Biochemist: The target is a copper amine oxidase-like N-terminal domain-containing protein from Brevibacillus: MSVTVDNKKLVQQVFAENDVTYVTLRELADILGVTIQWDDSTQTATLIQDNYNTLKIPVGGDRFVLNGQPIPVPAKAKLYNNTILVVPLRDVAEMLECHVFFAQNRGKKSIIVVPPAFEPQQP

The starting nanobody, numbered sequentially along its chain, is: QLQLVESGGGLVQAGGSMRLSCAASGTIINYGMGWHRQAPGKQRELVANIDFGMEIYDDSVKGRFTISRDNTKNTVYLQMNSLKVEDTAVYYCAATKGLSDEPDYWGQGTQVTVSS

Backbone model:
Amino acid sequence: MSVTVDNKKLVQQVFAENDVTYVTLRELADILGVTIQWDDSTQTATLIQDNYNTLKIPVGGDRFVLNGQPIPVPAKAKLYNNTILVVPLRDVAEMLECHVFFAQNRGKKSIIVVPPAFEPQQP
Amino acid sequence: QLQLVESGGGLVQAGGSMRLSCAASGTIINYGMGWHRQAPGKQRELVANIDFGMEIYDDSVKGRFTISRDNTKNTVYLQMNSLKVEDTAVYYCAATKGLSDEPDYWGQGTQVTVSS
């Protein structure tokens, strides 16, 4: 008999614009358990996924930088209400090796993010 | 249920400095933390906000005010320099989670009075 722990994460605070789903960077990072660093001089957030991935997200930029590699993005990170950094949910989650699923139950729309199962390298 | 308590307000001469503190009843890491103010007869307005190191300031206070946070003490600060009479207001600490149009939690406020 095997026991599997469901690793699905519910994303609740989102909005859609031009068929792009945006989420606050803080909620996404909290769900994924990643660390956020901010560089004010470049207006860039850095997501650190332990020792697996590092993703740089410049506000208003047309590229994100995944592990040093620039990747073009069709939707840009931006400020919501001039105070809250929001990011394209699918692009960021998939760059961090997550899967994004949409679900609908009784008219209520839900978004589920499934992070990858990284093997621990520490005792 | 996060509770916020401001301190450090009072009377100060124009051109002076003052530091406000906001003590939270729990961890603040998962919140955007901010200061708002309300002058007599005016609406409450944002002064400064800090989230994961990103600092946002109202144009009227840029270069004079500095927001900071100490996560080990669950405390947020507002250093106010070069104070002007128009900075006179009740200052409120606020905590925001997610895409809410209004902060989720407010402090009771502390009075700052700047005299000429």

Structural biologist: None of these binders has been made or assayed; all structures and binding effects are predictions.

Biochemist: What does F52L+G53Y+L99Q do to the nanobody?

Structural biologist: In CDR2, F52 rests on target L25, I36, W38 and L85, while G53 grazes W38. In CDR3, L99 covers target Q13, V14, F15, T24 and Y80. Predicted affinity is far lower, with no reliable pose. Two hydrophobic contacts may suffer, but no single replacement can be blamed.

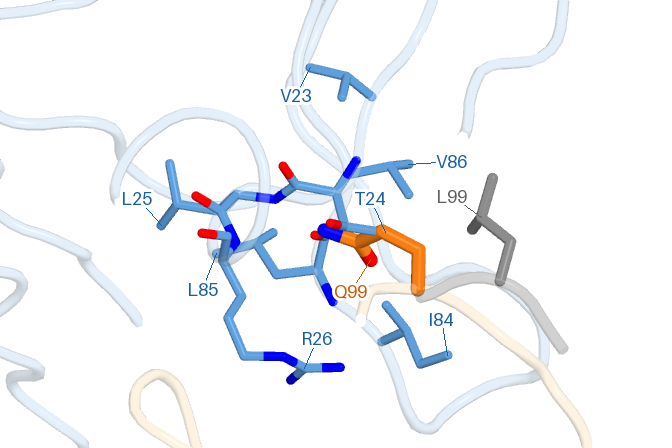
L99Q is overlaid on the starting pose near target T24 and I84, with the old side chain gray, the new orange and target residues blue. Here and below, any dashes link polar atoms that lie close in one sampled model; a bond that most other predictions lack is treated as absent in the text.

Biochemist: What about M54D+I56Y+T96Q?

Structural biologist: M54 lies against target W38 and L79, I56 against target T83, and T96 brushes target R26. This is a much poorer predicted binder that cannot be placed confidently. A charge on hydrophobic surface is one plausible cause.

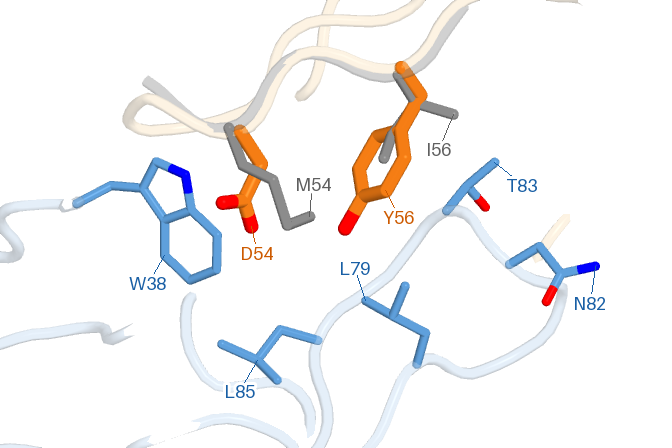
M54D+I56Y is overlaid on the starting pose beside target W38, L79 and T83.

Biochemist: And I29E+E55R+L99S?

Structural biologist: I29 and E55 have no lasting contacts; L99 adds a backbone hydrogen bond with target Q13 to its packing. The combination is expected to enhance affinity greatly and becomes the template, the design that further replacements build on. E29 just reaches target R26, while R55 and S99 make no steady contact. Binder N49 gains a hydrogen bond to the target N82 backbone, and binder D51 and M54 meet target I84 and L85, respectively. Better charge matching may help, though the replacements are not separated.

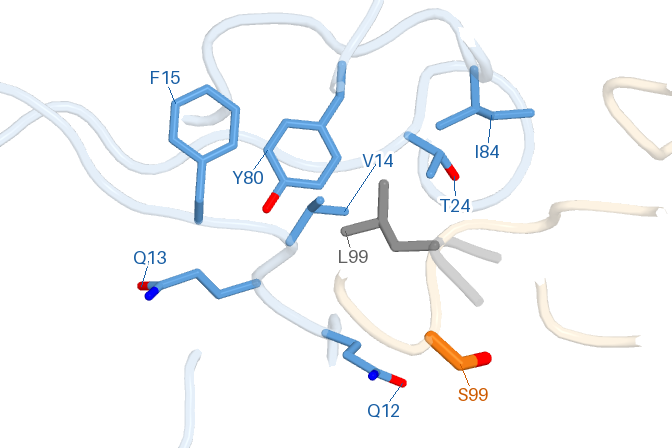
L99S is shown with target Q13, F15 and Y80.

Biochemist: How does G32A+N49K+F52D compare with that template?

Structural biologist: G32 skims target R26, T83 and I84, N49 bonds to the target backbone at N82 and T83, and F52 occupies its hydrophobic patch. Predicted affinity is much lower, and the pose is uncertain. The new charges probably suit neither site.

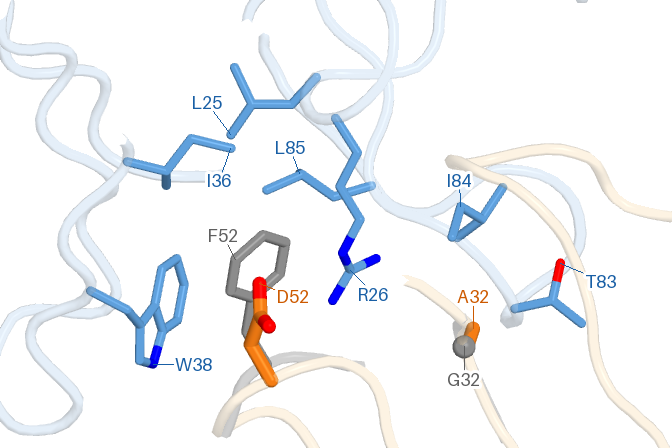
F52D+G32A is overlaid on the template pose near target W38, I84 and L85.

Biochemist: What about Y31D in CDR1?

Structural biologist: Y31 only brushes target R26 and I84, yet the replacement is expected to reduce affinity sharply. D31 still grazes R26, but the pose shifts, separating binder N49 from the target N82 backbone and binder D51 from target I84. The ring may help position the loops.

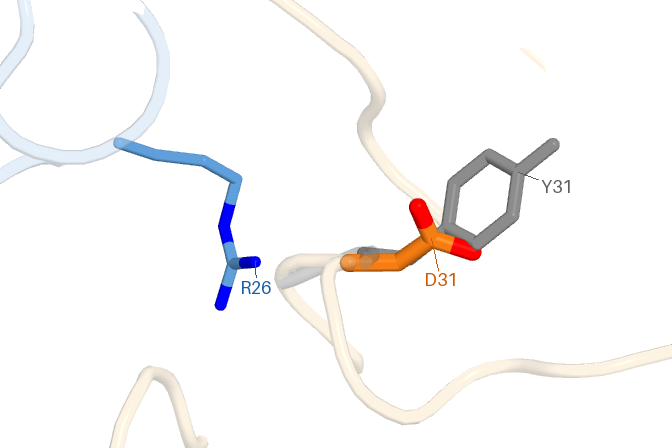
Y31D is shown near target R26, with the template superimposed.

Biochemist: And M54Q+G98F+D101M?

Structural biologist: M54 contacts target W38, V59, L79 and L85, G98 skims target V14 and I84, and D101 hydrogen-bonds to target Y80 and N81. The variant is expected to be a far weaker binder, with no dependable pose. Lost packing, crowding and lost hydrogen bonds could each contribute.

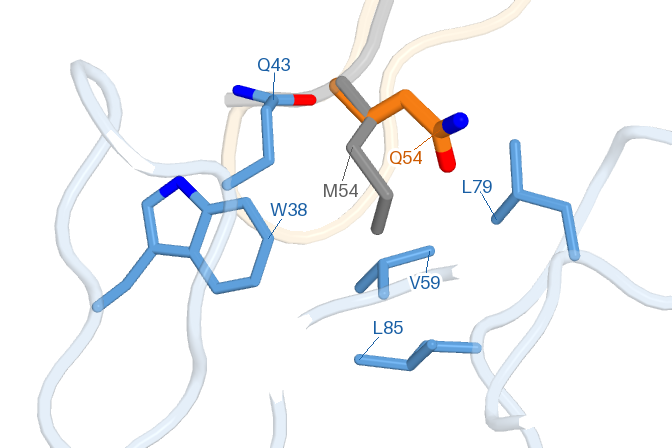
M54Q is overlaid on the template pose among target W38, V59 and L79.

Biochemist: What does G53L do alone?

Structural biologist: G53 lightly touches target W38, D40 and Q43. Predicted affinity is far lower with leucine, and no clear binding mode emerges. The loop may need glycine's small size or backbone freedom.

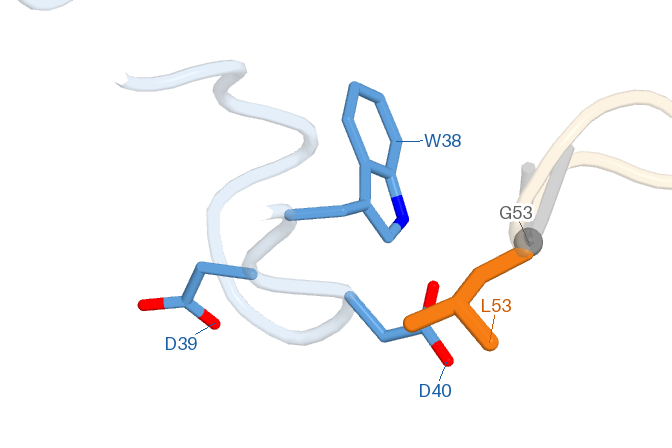
G53L is overlaid on the template pose beside target W38 and D40.

Biochemist: And a polar side chain there, G53N?

Structural biologist: Replacing the same glycine beside target W38 again gives a much poorer predicted binder. N53 lies against W38 and bonds to its backbone, but binder N49 and D51 lose their bonds to the target backbone at N82 and L85. The local gain seems to cost the wider fit.

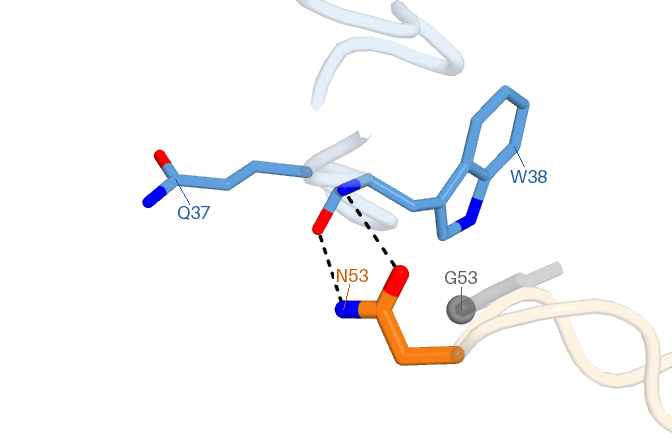
G53N is shown beside target Q37 and W38, with the template superimposed.

Biochemist: How about G98S?

Structural biologist: G98 sits at the fringe of target V14 and I84. Serine is expected to reduce affinity greatly. It still grazes I84, while binder S99 reaches target V14 and binder D101 exchanges one hydrogen bond to target N81 for another. These small changes do not explain the loss.

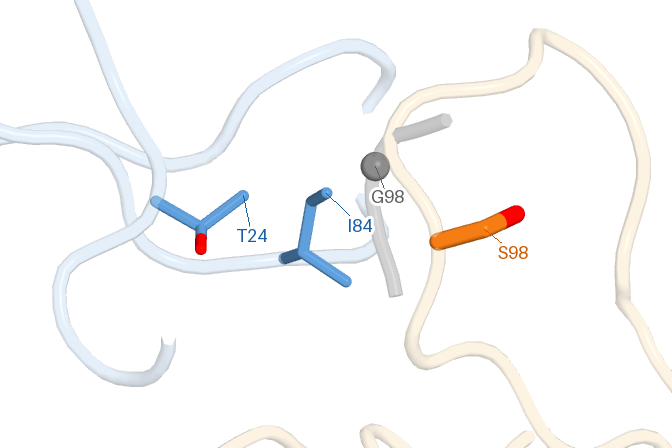
G98S is shown with target T24 and I84.

Biochemist: What happens with D101Y?

Structural biologist: D101 bonds to target Y80 and, through its backbone, to target N81. Predicted affinity is much lower, without a trustworthy pose. A bulky ring probably cannot reproduce that compact polar contact.

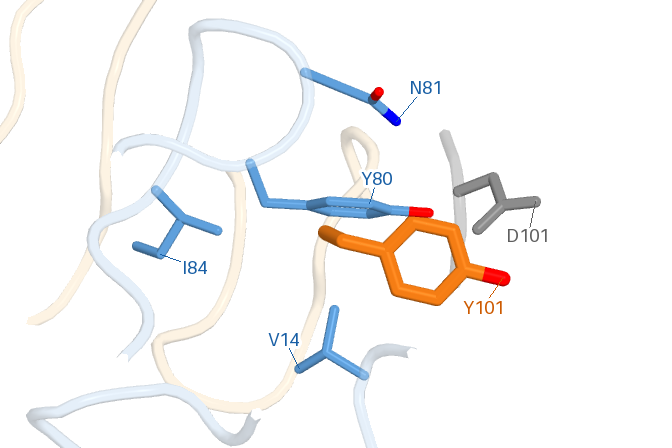
D101Y is overlaid on the template pose near target Y80 and N81.

Biochemist: And F52E?

Structural biologist: F52 nestles among target L25, R26, I36, W38 and L85. The variant is expected to be a much weaker binder, and its placement is unresolved. Burying a carboxylate there is probably costly, even with R26 nearby.

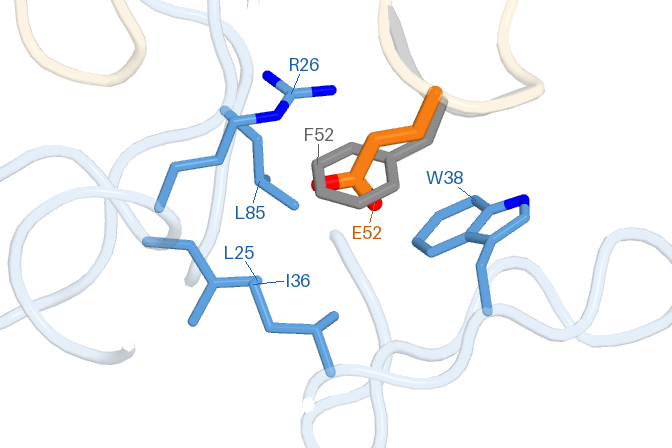
F52E is overlaid on the template pose among target L25, I36 and W38.

Biochemist: What about S99L, which restores the starting residue?

Structural biologist: S99 has no stable partner. Predicted affinity is higher with leucine, and this becomes the template. L99 again covers target Q13, V14, F15, T24 and Y80, with backbone hydrogen bonds to Q13 and Y80. Binder R55 gains a salt bridge to target D40, while binder D101 loses its bonds. The recovered packing apparently outweighs that loss, suggesting that the earlier gain comes from I29E, E55R or both.

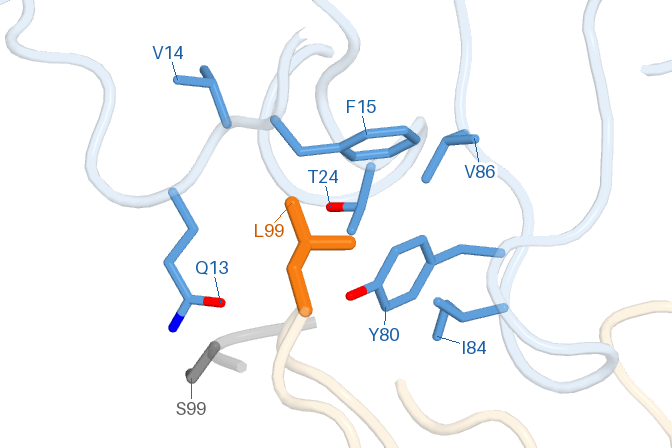
S99L is shown with target V14, F15, T24 and Y80.

Biochemist: How does N30D+F52I+M54I fare?

Structural biologist: N30 brushes target R26, F52 fills its usual patch, and M54 meets target W38, V59 and L79. This is a far poorer predicted binder. Binder D30 still only grazes target R26, I52 loses contact with it, and I54 adds target L85. Isoleucine may fill the space at 52 less well than a ring.

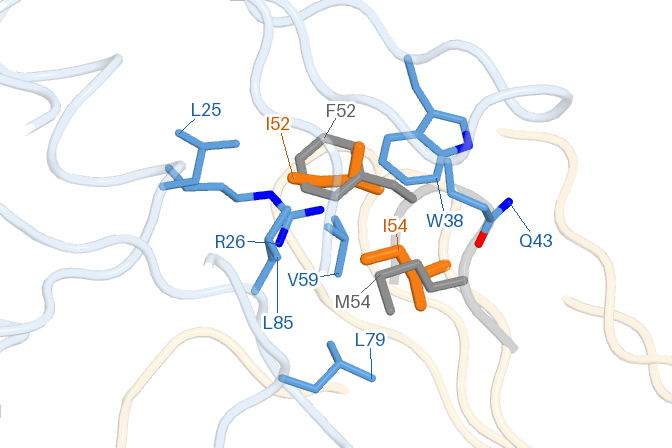
F52I+M54I is shown with target R26, W38 and L85.

Biochemist: And G53Q?

Structural biologist: G53 still skims target W38, D40 and Q43. Glutamine is expected to reduce affinity steeply, although it rests against W38. With leucine and asparagine behaving alike, a backbone preference for glycine seems likely.

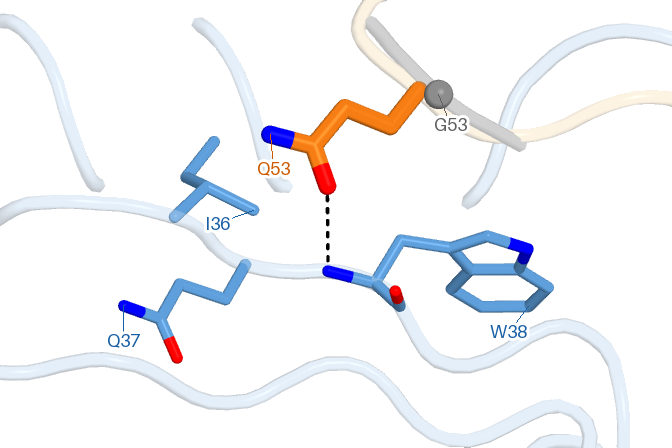
G53Q is shown near target I36 and W38, with the template superimposed.

Biochemist: What about F52I+M54I+K97R?

Structural biologist: F52 and M54 both lean on target W38, and K97 lightly touches target T24 and I84. Predicted affinity is lower. I52 keeps the ring's partners, I54 adds target L85, and R97 grazes target T24 and D30. The contacts offer no clear explanation.

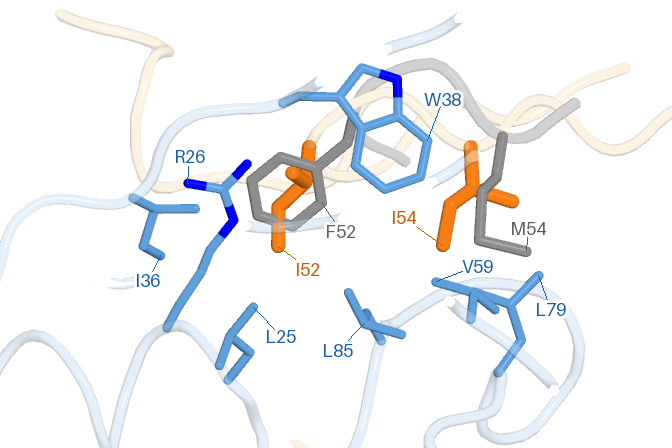
F52I+M54I is shown with target I36, W38 and L79.

Biochemist: And M54I by itself?

Structural biologist: M54 touches target W38, V59 and L79. The replacement is expected to enhance affinity and joins the template. I54 keeps those partners and adds target L85, while binder N30 settles against target R26 and the binder G53 backbone bonds to target Q43. Binder R69 also no longer sits close to the like charge of R26. A branched, less flexible side chain may fit better, which points to the accompanying replacements as the problem in both F52I variants.

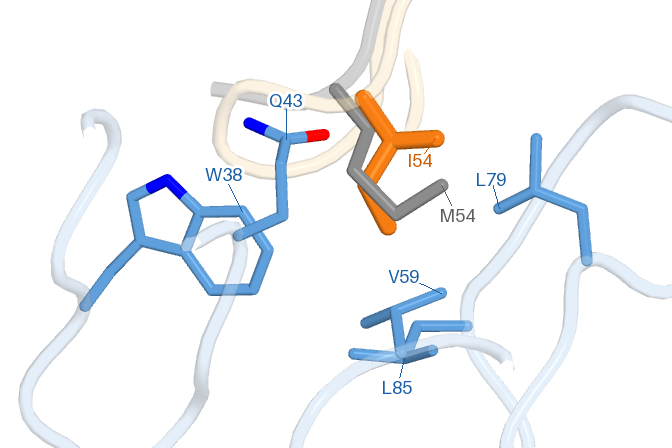
M54I is shown among target W38, V59, L79 and L85.

Biochemist: What does G32E+N49L+I56N do?

Structural biologist: G32 lies near target R26, T83 and I84, N49 bonds to the target backbone, and I56 rests on target L79 and N82. Predicted affinity is far lower, with no convincing pose. Leucine cannot make asparagine's side-chain hydrogen bonds, though the other replacements may matter too.

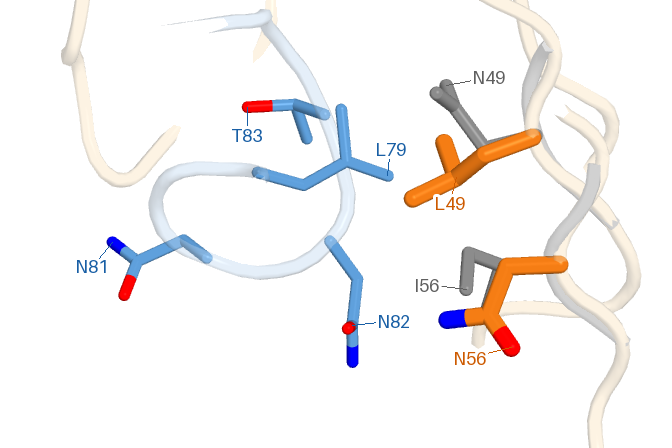
I56N+N49L is overlaid on the template pose near target L79, N82 and T83.

Biochemist: And Y31R?

Structural biologist: Y31 remains at the edge of target R26 and I84. Arginine gives a much poorer predicted binder. It grazes R26, and binder G53 and R55 lose their links to target Q43 and D40. Since either charge does badly here, loss of the ring is a likelier cause than repulsion alone.

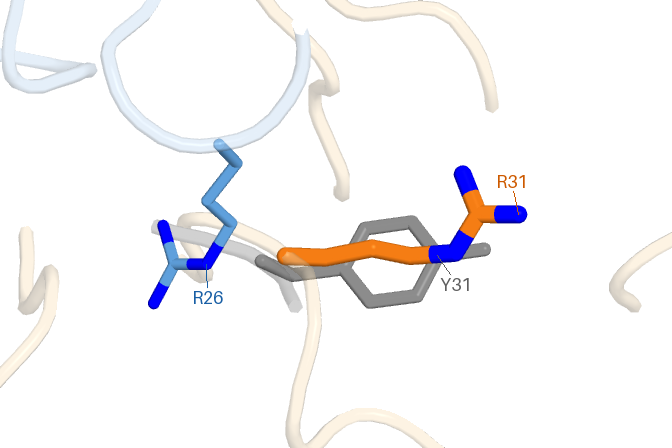
Y31R is shown beside target R26.

Biochemist: Which design comes out best overall?

Structural biologist: The template carrying I29E+M54I+E55R, whose predicted affinity is far higher than the starting nanobody's: QLQLVESGGGLVQAGGSMRLSCAASGTIENYGMGWHRQAPGKQRELVANIDFGIRIYDDSVKGRFTISRDNTKNTVYLQMNSLKVEDTAVYYCAATKGLSDEPDYWGQGTQVTVSS

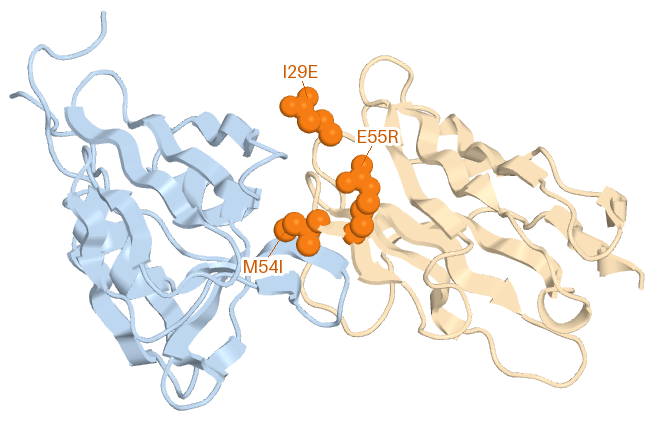
The whole complex shows the target in pale blue and the binder in pale orange, with side chains that differ from the start as orange spheres.

Biochemist: So what does this target want from a binder?

Structural biologist: The predictions favor an aromatic F52 and a branched, hydrophobic I54 on the target surface around W38 and L85, plus L99 on the target patch around F15 and Y80. Binder I56 and T96 add packing near target L79 and T83. Polar contacts surround these: binder N49 bonds to the target backbone at N82 and T83, binder D51 and R55 form salt bridges with target R26 and D40, and the binder E29 backbone bonds to R26.

They also favor keeping the binder's Y31, G53 and G98, despite their sparse contacts. They disfavor a charge at 31 or 52, side chains at 53, serine at 98 and tyrosine at 101, although those last two are assessed only alongside S99.